# Editing a minibinder against a bacterial SMI1/KNR4 family protein

A phenylalanine on a loop marked the site on our target, a bacterial SMI1/KNR4 family protein, amid hydrophobic patches and acidic side chains.

The target: MDNILQKRIEKLVDSDNALRGRPATDNEIKDAEINLNIKFDTQYIDFIKIFGGAFCGIAIHAFDNGDMIGNETVTELTQRFRQYTTNLSDELMNSYVISDDGAGNPILISRTGHVLIYFHDSGETEVLHTTFNDLLNQALS

The starting minibinder: MSLRDLIAEYAELFGIDEDDDYYYFPLYRRRNGSGLVYRYRVSDMSDEELEQFLRLLKILVKFRADQ

Backbone model:
Amino acid sequence: MDNILQKRIEKLVDSDNALRGRPATDNEIKDAEINLNIKFDTQYIDFIKIFGGAFCGIAIHAFDNGDMIGNETVTELTQRFRQYTTNLSDELMNSYVISDDGAGNPILISRTGHVLIYFHDSGETEVLHTTFNDLLNQALS
Amino acid sequence: MSLRDLIAEYAELFGIDEDDDYYYFPLYRRRNGSGLVYRYRVSDMSDEELEQFLRLLKILVKFRADQ
């Protein structure tokens, strides 16, 4: 993770422990990769291993989230998305849900590290950012 | 001053839009100039949820001021 980005996140989330969770462990990451049949993006891993699930202008779910985020893990969000979404594309089947837009549209990271939004009303998918750190930088601005 | 009045003041200080049901946080700006927003639905929040939202807004106002 970029040092400037990390310090901006720390400045926000260290002001209140409700904004961050417990750092993710390697075992939690491995178990979720097996459960979801995916590989987590390295930028997402770097983030959750420092901050857990944390609020950075947008709620980022991991395995242990700050109280202001809610208790749902990235695994639970992804399982729910797969359960309620029919005819998942290969891209979406290899993606995982890290957040939403507050209106029921999940925000995901793809196998290639792209940040996606899925619009449940139309079934369309849009690329929001090509990297997870770009999402964080925009959400913090 | 009510809890909702305080939330409205801090939301104004932070510079976010609202209607009767939602507070709108910028999420992403598309190339055509249209934007996506994160929507905080406040119309059905309990007092405990509103207190948490106000706590978040206070943190965000301070964070921006310290930038």

The binder's second helix lay over that phenylalanine, Phe55, while two binder strands reached target residues including Asp100, Phe119 and Glu126. All structures and binding effects here were computed, and none was checked by experiment. Each round edited the current lead, the best design up to that point.

## Round 1: Positions 30 and 60

With isoleucine in place of Arg30 and glutamate in place of Leu60, estimated affinity fell far below the starting design's. Arg30, on the first strand, had formed a salt bridge with target Glu126, and Leu60, on the second helix, had rested against target Phe55. The variant could not be placed reliably. Losing the bridge, burying a charge, or both may have been responsible.

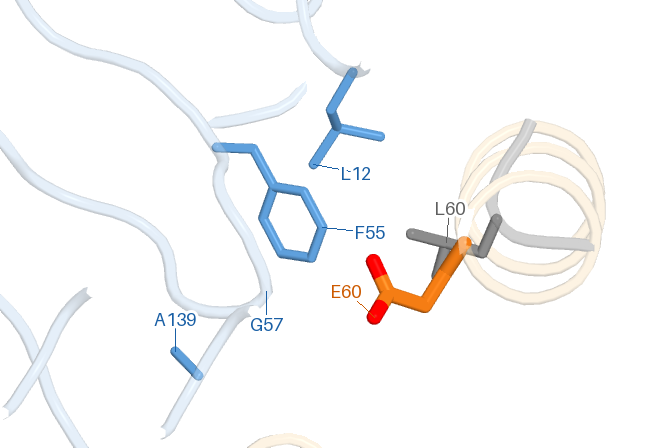
Glutamate (orange) in place of Leu60 (gray), with target Leu12, Phe55 and Gly57 (blue). Each close-up shows one of several predicted models, with close polar atoms joined by dashes; a bond that most other predictions lack is treated as absent in the text.

## Round 2: Position 6

With glutamine in place of Leu6, predicted affinity was neither gained nor lost. Neither residue engaged the target steadily from the first helix. Binder Tyr28 lost a hydrogen bond and Gln52 left target Met68, at no evident cost. The starting design stayed.

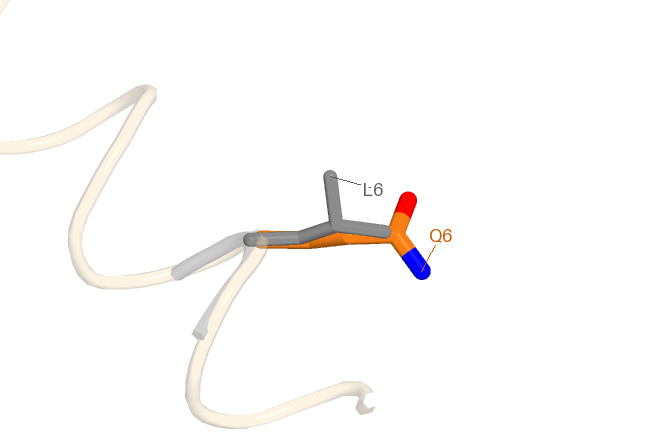
Glutamine in place of Leu6, with no target residue near enough to draw.

## Round 3: Position 28

Lysine in place of Tyr28 yielded a binder predicted to match the current lead, and was not kept. On the first strand, tyrosine had touched target Leu128 and His129. Lysine retained Leu128, formed a salt bridge with Glu126 and hydrogen-bonded to the Val127 backbone. However, binder Leu27 and Leu36 lost some contacts, perhaps offsetting the gains.

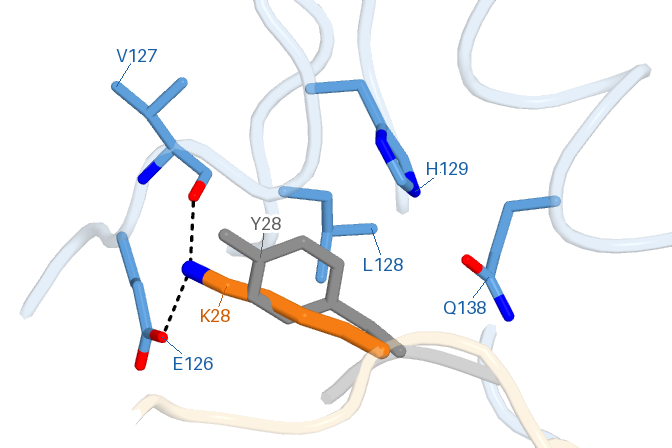
Lysine in place of Tyr28, with target Glu126, Val127, Leu128 and His129.

## Round 4: Positions 55 and 56

With valine in place of Arg55 and phenylalanine in place of Leu56, affinity was estimated to be lower than the current lead's. On the second helix, Arg55 had paired with target Asp16, and Leu56 had nestled against target Phe55 and Met68. No dependable model emerged to separate lost charge from added bulk.

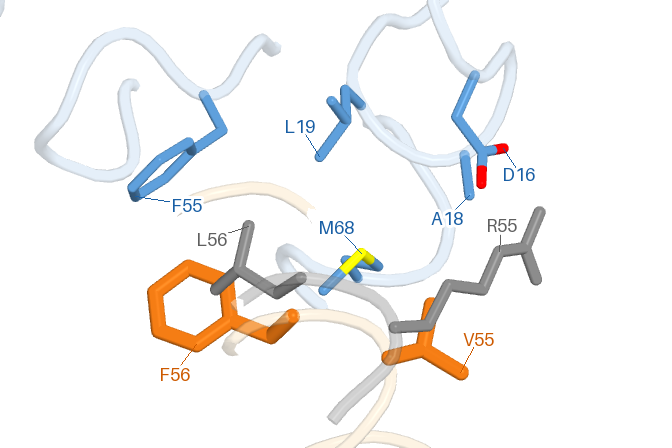
Valine in place of Arg55 and phenylalanine in place of Leu56, with target Asp16, Phe55 and Met68.

## Round 5: Position 60

With proline in place of Leu60, much predicted affinity was lost, and the binder's placement became uncertain. Proline lacks the backbone hydrogen a helix relies on, so it probably distorted the second helix besides removing leucine's contact with target Phe55.

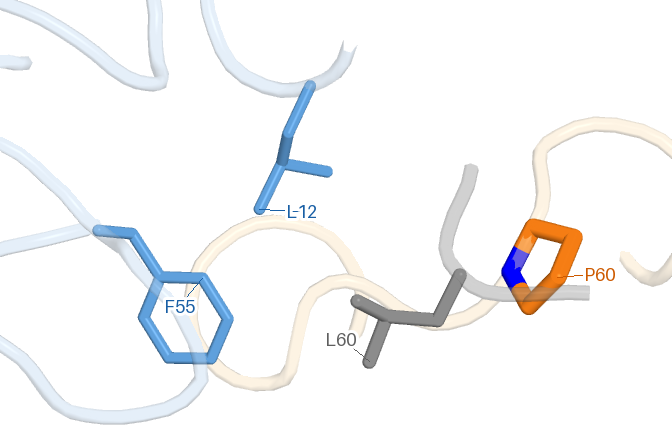
Proline in place of Leu60, overlaid on the earlier pose, with target Leu12 and Phe55.

## Round 6: Positions 60 and 63

Proline in place of Leu60 and methionine in place of Phe63 yielded a far looser predicted binder, with no trustworthy pose. Phe63 had lain against target Lys11, Leu12 and Leu140. Since proline alone had already done great damage, methionine's effect remained unknown.

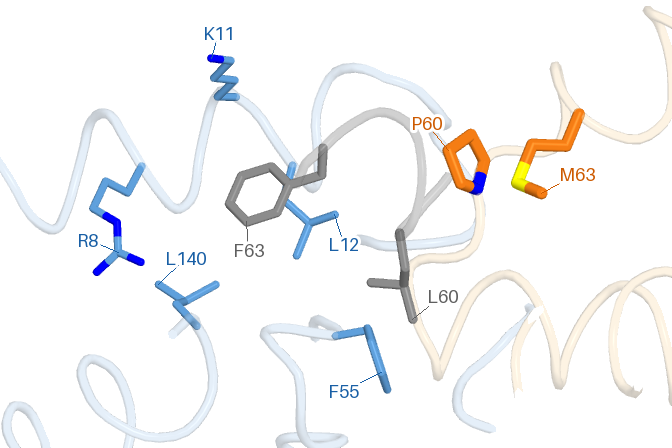
Proline in place of Leu60 and methionine in place of Phe63, overlaid on the earlier pose, with target Leu12, Phe55 and Leu140.

## Round 7: Positions 27 and 36

With isoleucine in place of Leu27 and arginine in place of Leu36, estimated affinity was close to the current lead's. On the first strand, isoleucine kept target Ile58 but gave up Ile107 and Gln138. On the second, arginine kept target Phe119 and traded Ile117 for a salt bridge with Glu126. These exchanges may have balanced, and neither edit was kept.

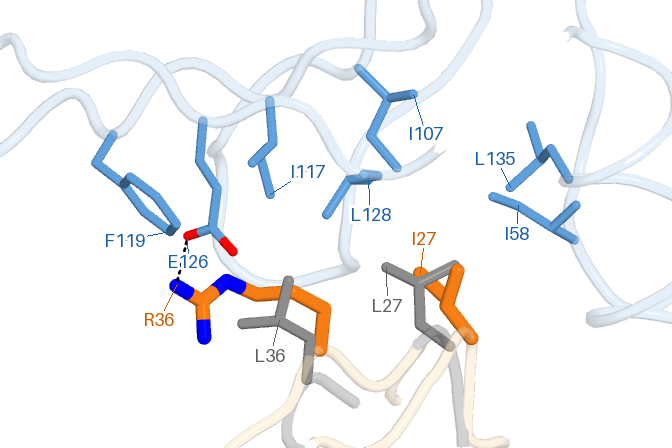
Isoleucine in place of Leu27 and arginine in place of Leu36, with target Ile58, Phe119 and Glu126.

## Round 8: Position 40

With glutamate in place of Tyr40, modelled affinity neither rose nor fell appreciably, so the current lead stood. This second-strand tyrosine had only grazed target Phe55, and glutamate found no lasting partner, suggesting a peripheral position.

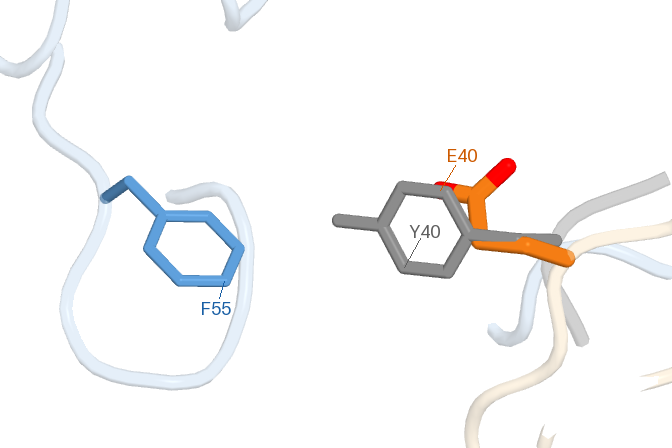
Glutamate in place of Tyr40, with target Phe55.

## Round 9: Position 55

Glycine in place of Arg55 yielded a looser predicted binder, which could not be positioned with confidence. Glycine could offer neither arginine's salt bridge to target Asp16 nor its packing against Met68, and may also have made the helix less stable.

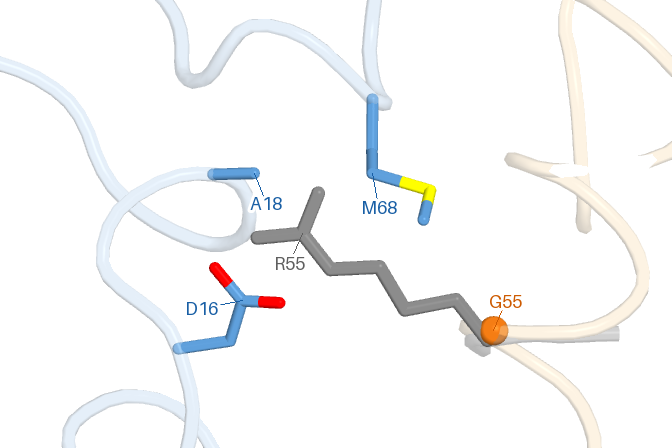
Glycine in place of Arg55, with target Asp16, Ala18 and Met68.

## Round 10: Positions 36 and 63

With phenylalanine in place of Leu36 and glycine in place of Phe63, estimated affinity was far below the current lead's. Leu36 had touched target Ile117 and Phe119, where a ring might have crowded, while glycine removed the ring covering target Leu12 and Leu140. The new contacts were uncertain, and neither edit was isolated.

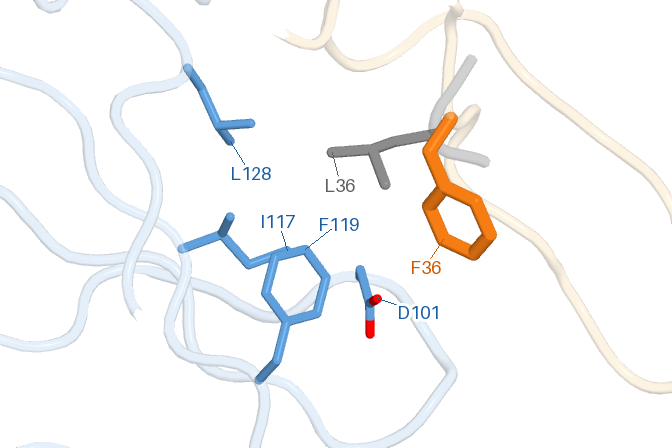
Phenylalanine in place of Leu36, with target Ile117, Phe119 and Leu128.

## Round 11: Positions 35 and 38

With alanine in place of Gly35 and arginine in place of Tyr38, predicted affinity was gained, and both second-strand edits entered the current lead. Position 35 made no steady contact before or after. Tyrosine had leaned on target Asp100, Asp101 and Gly102; arginine stayed there, adding a salt bridge to Asp100 and a hydrogen bond to its backbone. Positive charge plausibly suited this acidic patch, though alanine may have contributed.

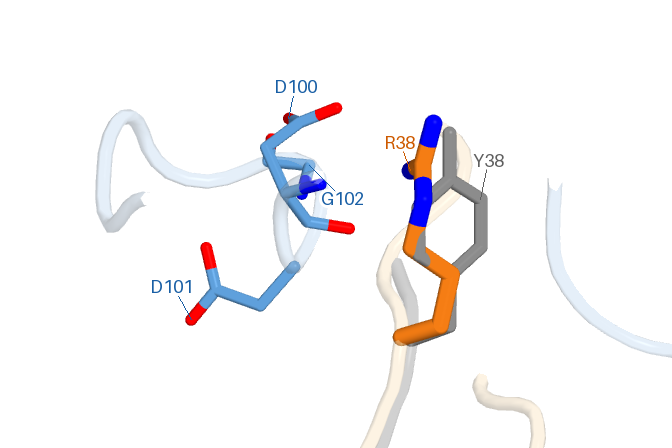
Arginine in place of Tyr38, with target Asp100, Asp101 and Gly102.

## Round 12: Positions 38 and 55

Histidine in place of Arg38 and tyrosine in place of Arg55 yielded a far looser predicted binder, with no reliable placement. The arginines had paired with target Asp100 and Asp16, respectively, and their largely neutral replacements probably could not sustain those attractions.

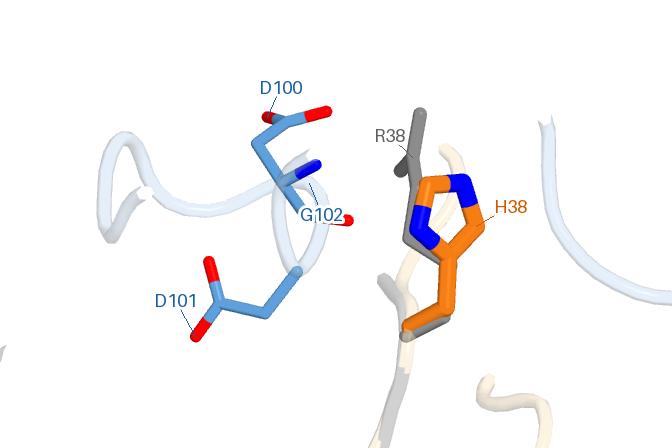
Histidine in place of Arg38, with target Asp100, Asp101 and Gly102.

## Round 13: Positions 55 and 63

With isoleucine in place of Arg55 and leucine in place of Phe63, affinity was estimated to be far lower than the current lead's. The helix lost both the charge facing target Asp16 and the ring against Lys11, Leu12 and Leu140. Either could have mattered, and the modelled complex was too uncertain to say more.

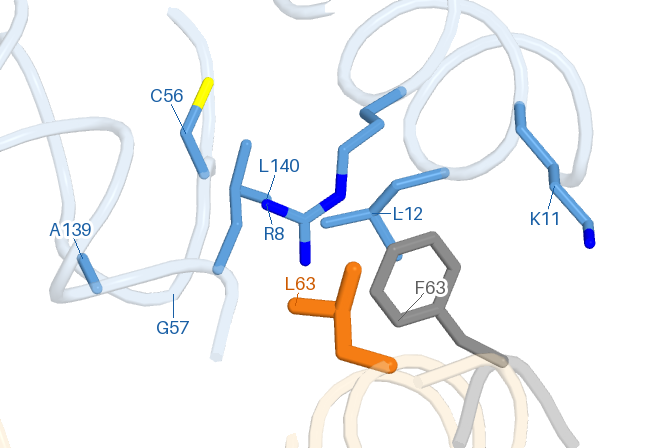
Leucine in place of Phe63, overlaid on the earlier pose, with target Lys11, Leu12 and Leu140.

## Round 14: Position 36

With tyrosine in place of Leu36, predicted affinity was lost. Tyrosine kept leucine's contact with target Phe119, reached Ile117, and hydrogen-bonded to Asp101 and Asn105, while binder Arg39 slipped off target Ala103. These mostly richer contacts did not explain the decline.

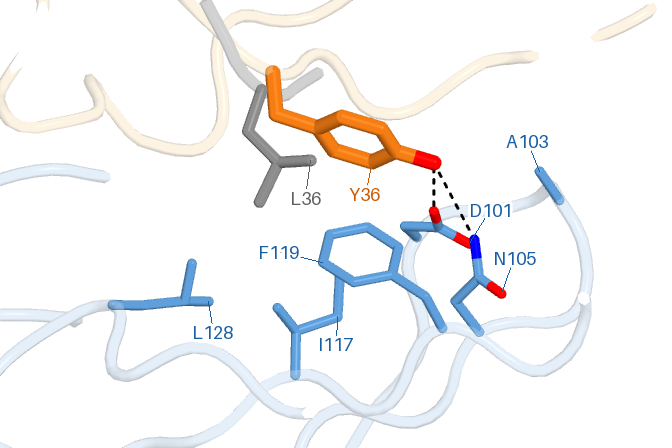
Tyrosine in place of Leu36, with target Asp101, Asn105, Ile117 and Phe119.

## Round 15: Position 60

Phenylalanine in place of Leu60 yielded a binder predicted to hold more loosely. The ring kept target Phe55 and reached Leu12 and Gly57, but binder Arg30 lost its packing against target Glu126. Perhaps the extra bulk changed how the binder sat.

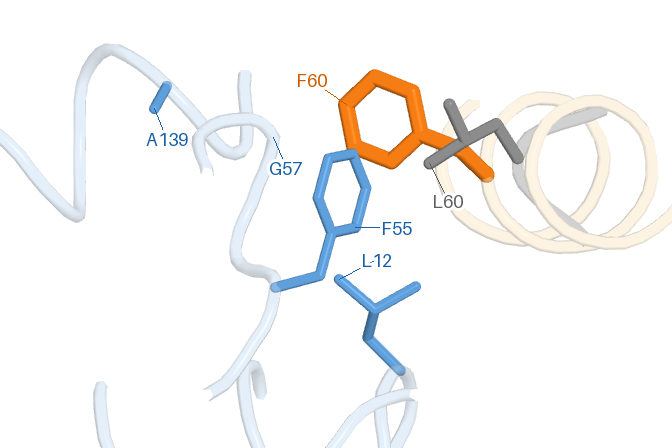
Phenylalanine in place of Leu60, with target Leu12, Phe55 and Gly57.

## Round 16: Positions 38 and 59

With serine in place of Arg38 and threonine in place of Ile59, estimated affinity was below the current lead's. Serine touched only target Asp101, forfeiting the bonds to Asp100. On the second helix, threonine kept target Leu19 but lost Asp16. Either smaller side chain could have been responsible.

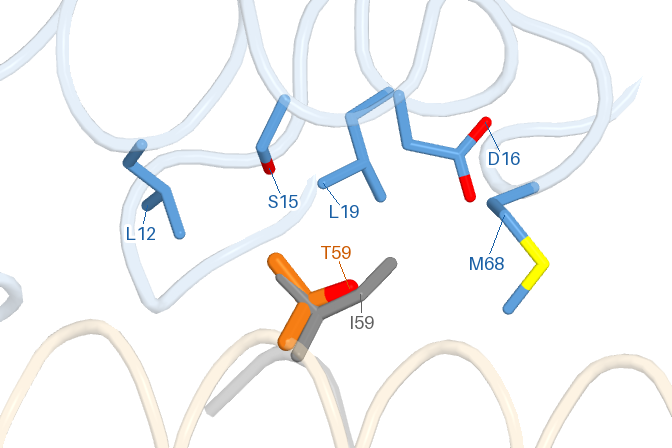
Threonine in place of Ile59, with target Asp16 and Leu19.

## Round 17: Position 38

With glutamine in place of Arg38, computed affinity dropped. Glutamine preserved the hydrogen bond to target Asp100's backbone and the contact with Asp101, but lost the salt bridge and Gly102. This single edit suggested that arginine's charge and reach mattered.

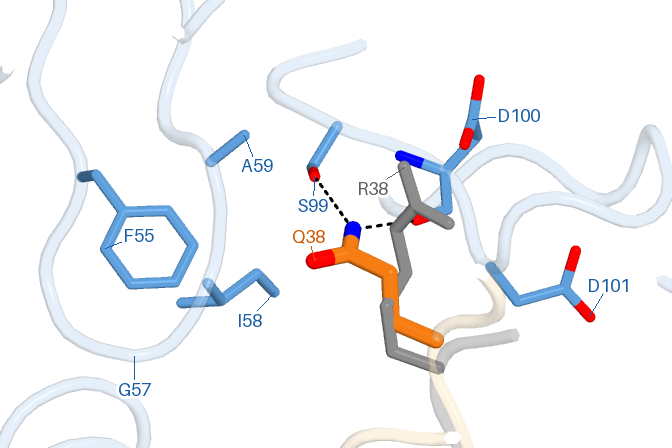
Glutamine in place of Arg38, with target Asp100 and Asp101.

## Round 18: Position 28

Lysine in place of Tyr28, tried again, yielded a tighter predicted binder and joined the current lead. Lysine again left target His129, kept Leu128, and engaged Glu126 and the Val127 backbone. Unlike in round 3, nothing was lost elsewhere, and tyrosine's hydrogen bond to target Leu128 had already disappeared, so the exchange may have cost less.

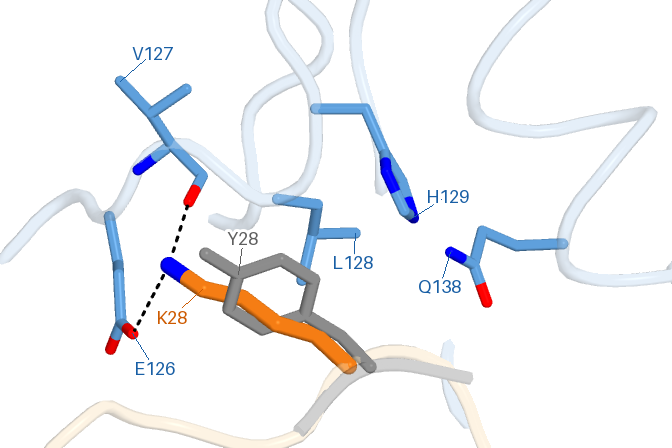
Lysine in place of Tyr28, with target Glu126, Val127, Leu128 and His129.

## Round 19: Position 39

With alanine in place of Arg39, affinity was estimated to be higher than the current lead's, and the edit was kept. This second-strand position retained its backbone-to-backbone hydrogen bond with target Asp101 but no longer touched Gly102 or Ala103. The contacts left the gain unexplained.

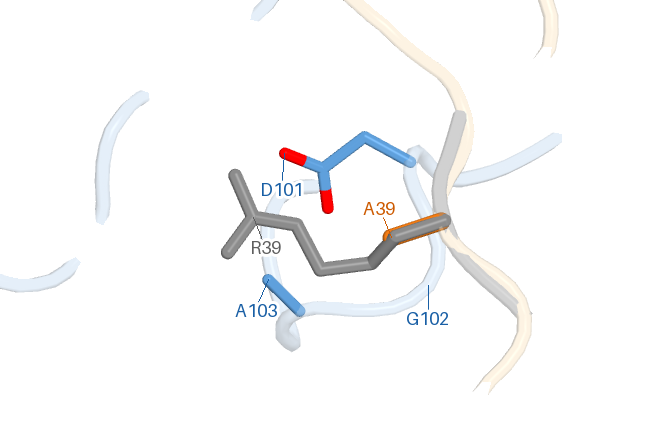
Alanine in place of Arg39, with target Asp101, Gly102 and Ala103.

## What the predictions favored

The best design overall: MSLRDLIAEYAELFGIDEDDDYYYFPLKRRRNGSALVRAYRVSDMSDEELEQFLRLLKILVKFRADQ

It carried the new residues Lys28, Ala35, Arg38 and Ala39, and its predicted binding was far better than the starting design's.

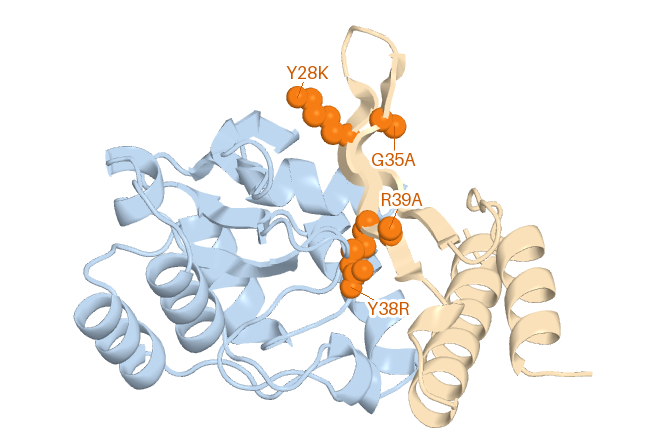
The final complex, with the target pale blue, the binder pale orange and the edited side chains as orange spheres.

On the binder's strands, the predictions favored long, positive side chains facing acidic residues: Lys28, alongside Arg30, at target Glu126, and Arg38 at target Asp100. In the final model, Arg38 kept its hydrogen bond there, though not its salt bridge. Charge did not help everywhere: position 39 bonded through its backbone and did better as alanine. Leu27 and Leu36 covered the hydrophobic surface around target Ile58 and Phe119.

On the second helix, the favored designs kept Leu60 against target Phe55 and Arg55 paired with target Asp16. The binder's hydrophobic Leu56, Ile59 and Phe63 completed that face, although none was edited alone.

The clearest things to avoid were proline or phenylalanine at binder position 60, tyrosine at 36, and replacing the arginines at 38 and 55 with neutral residues. Additional contacts did not, by themselves, ensure stronger predicted binding.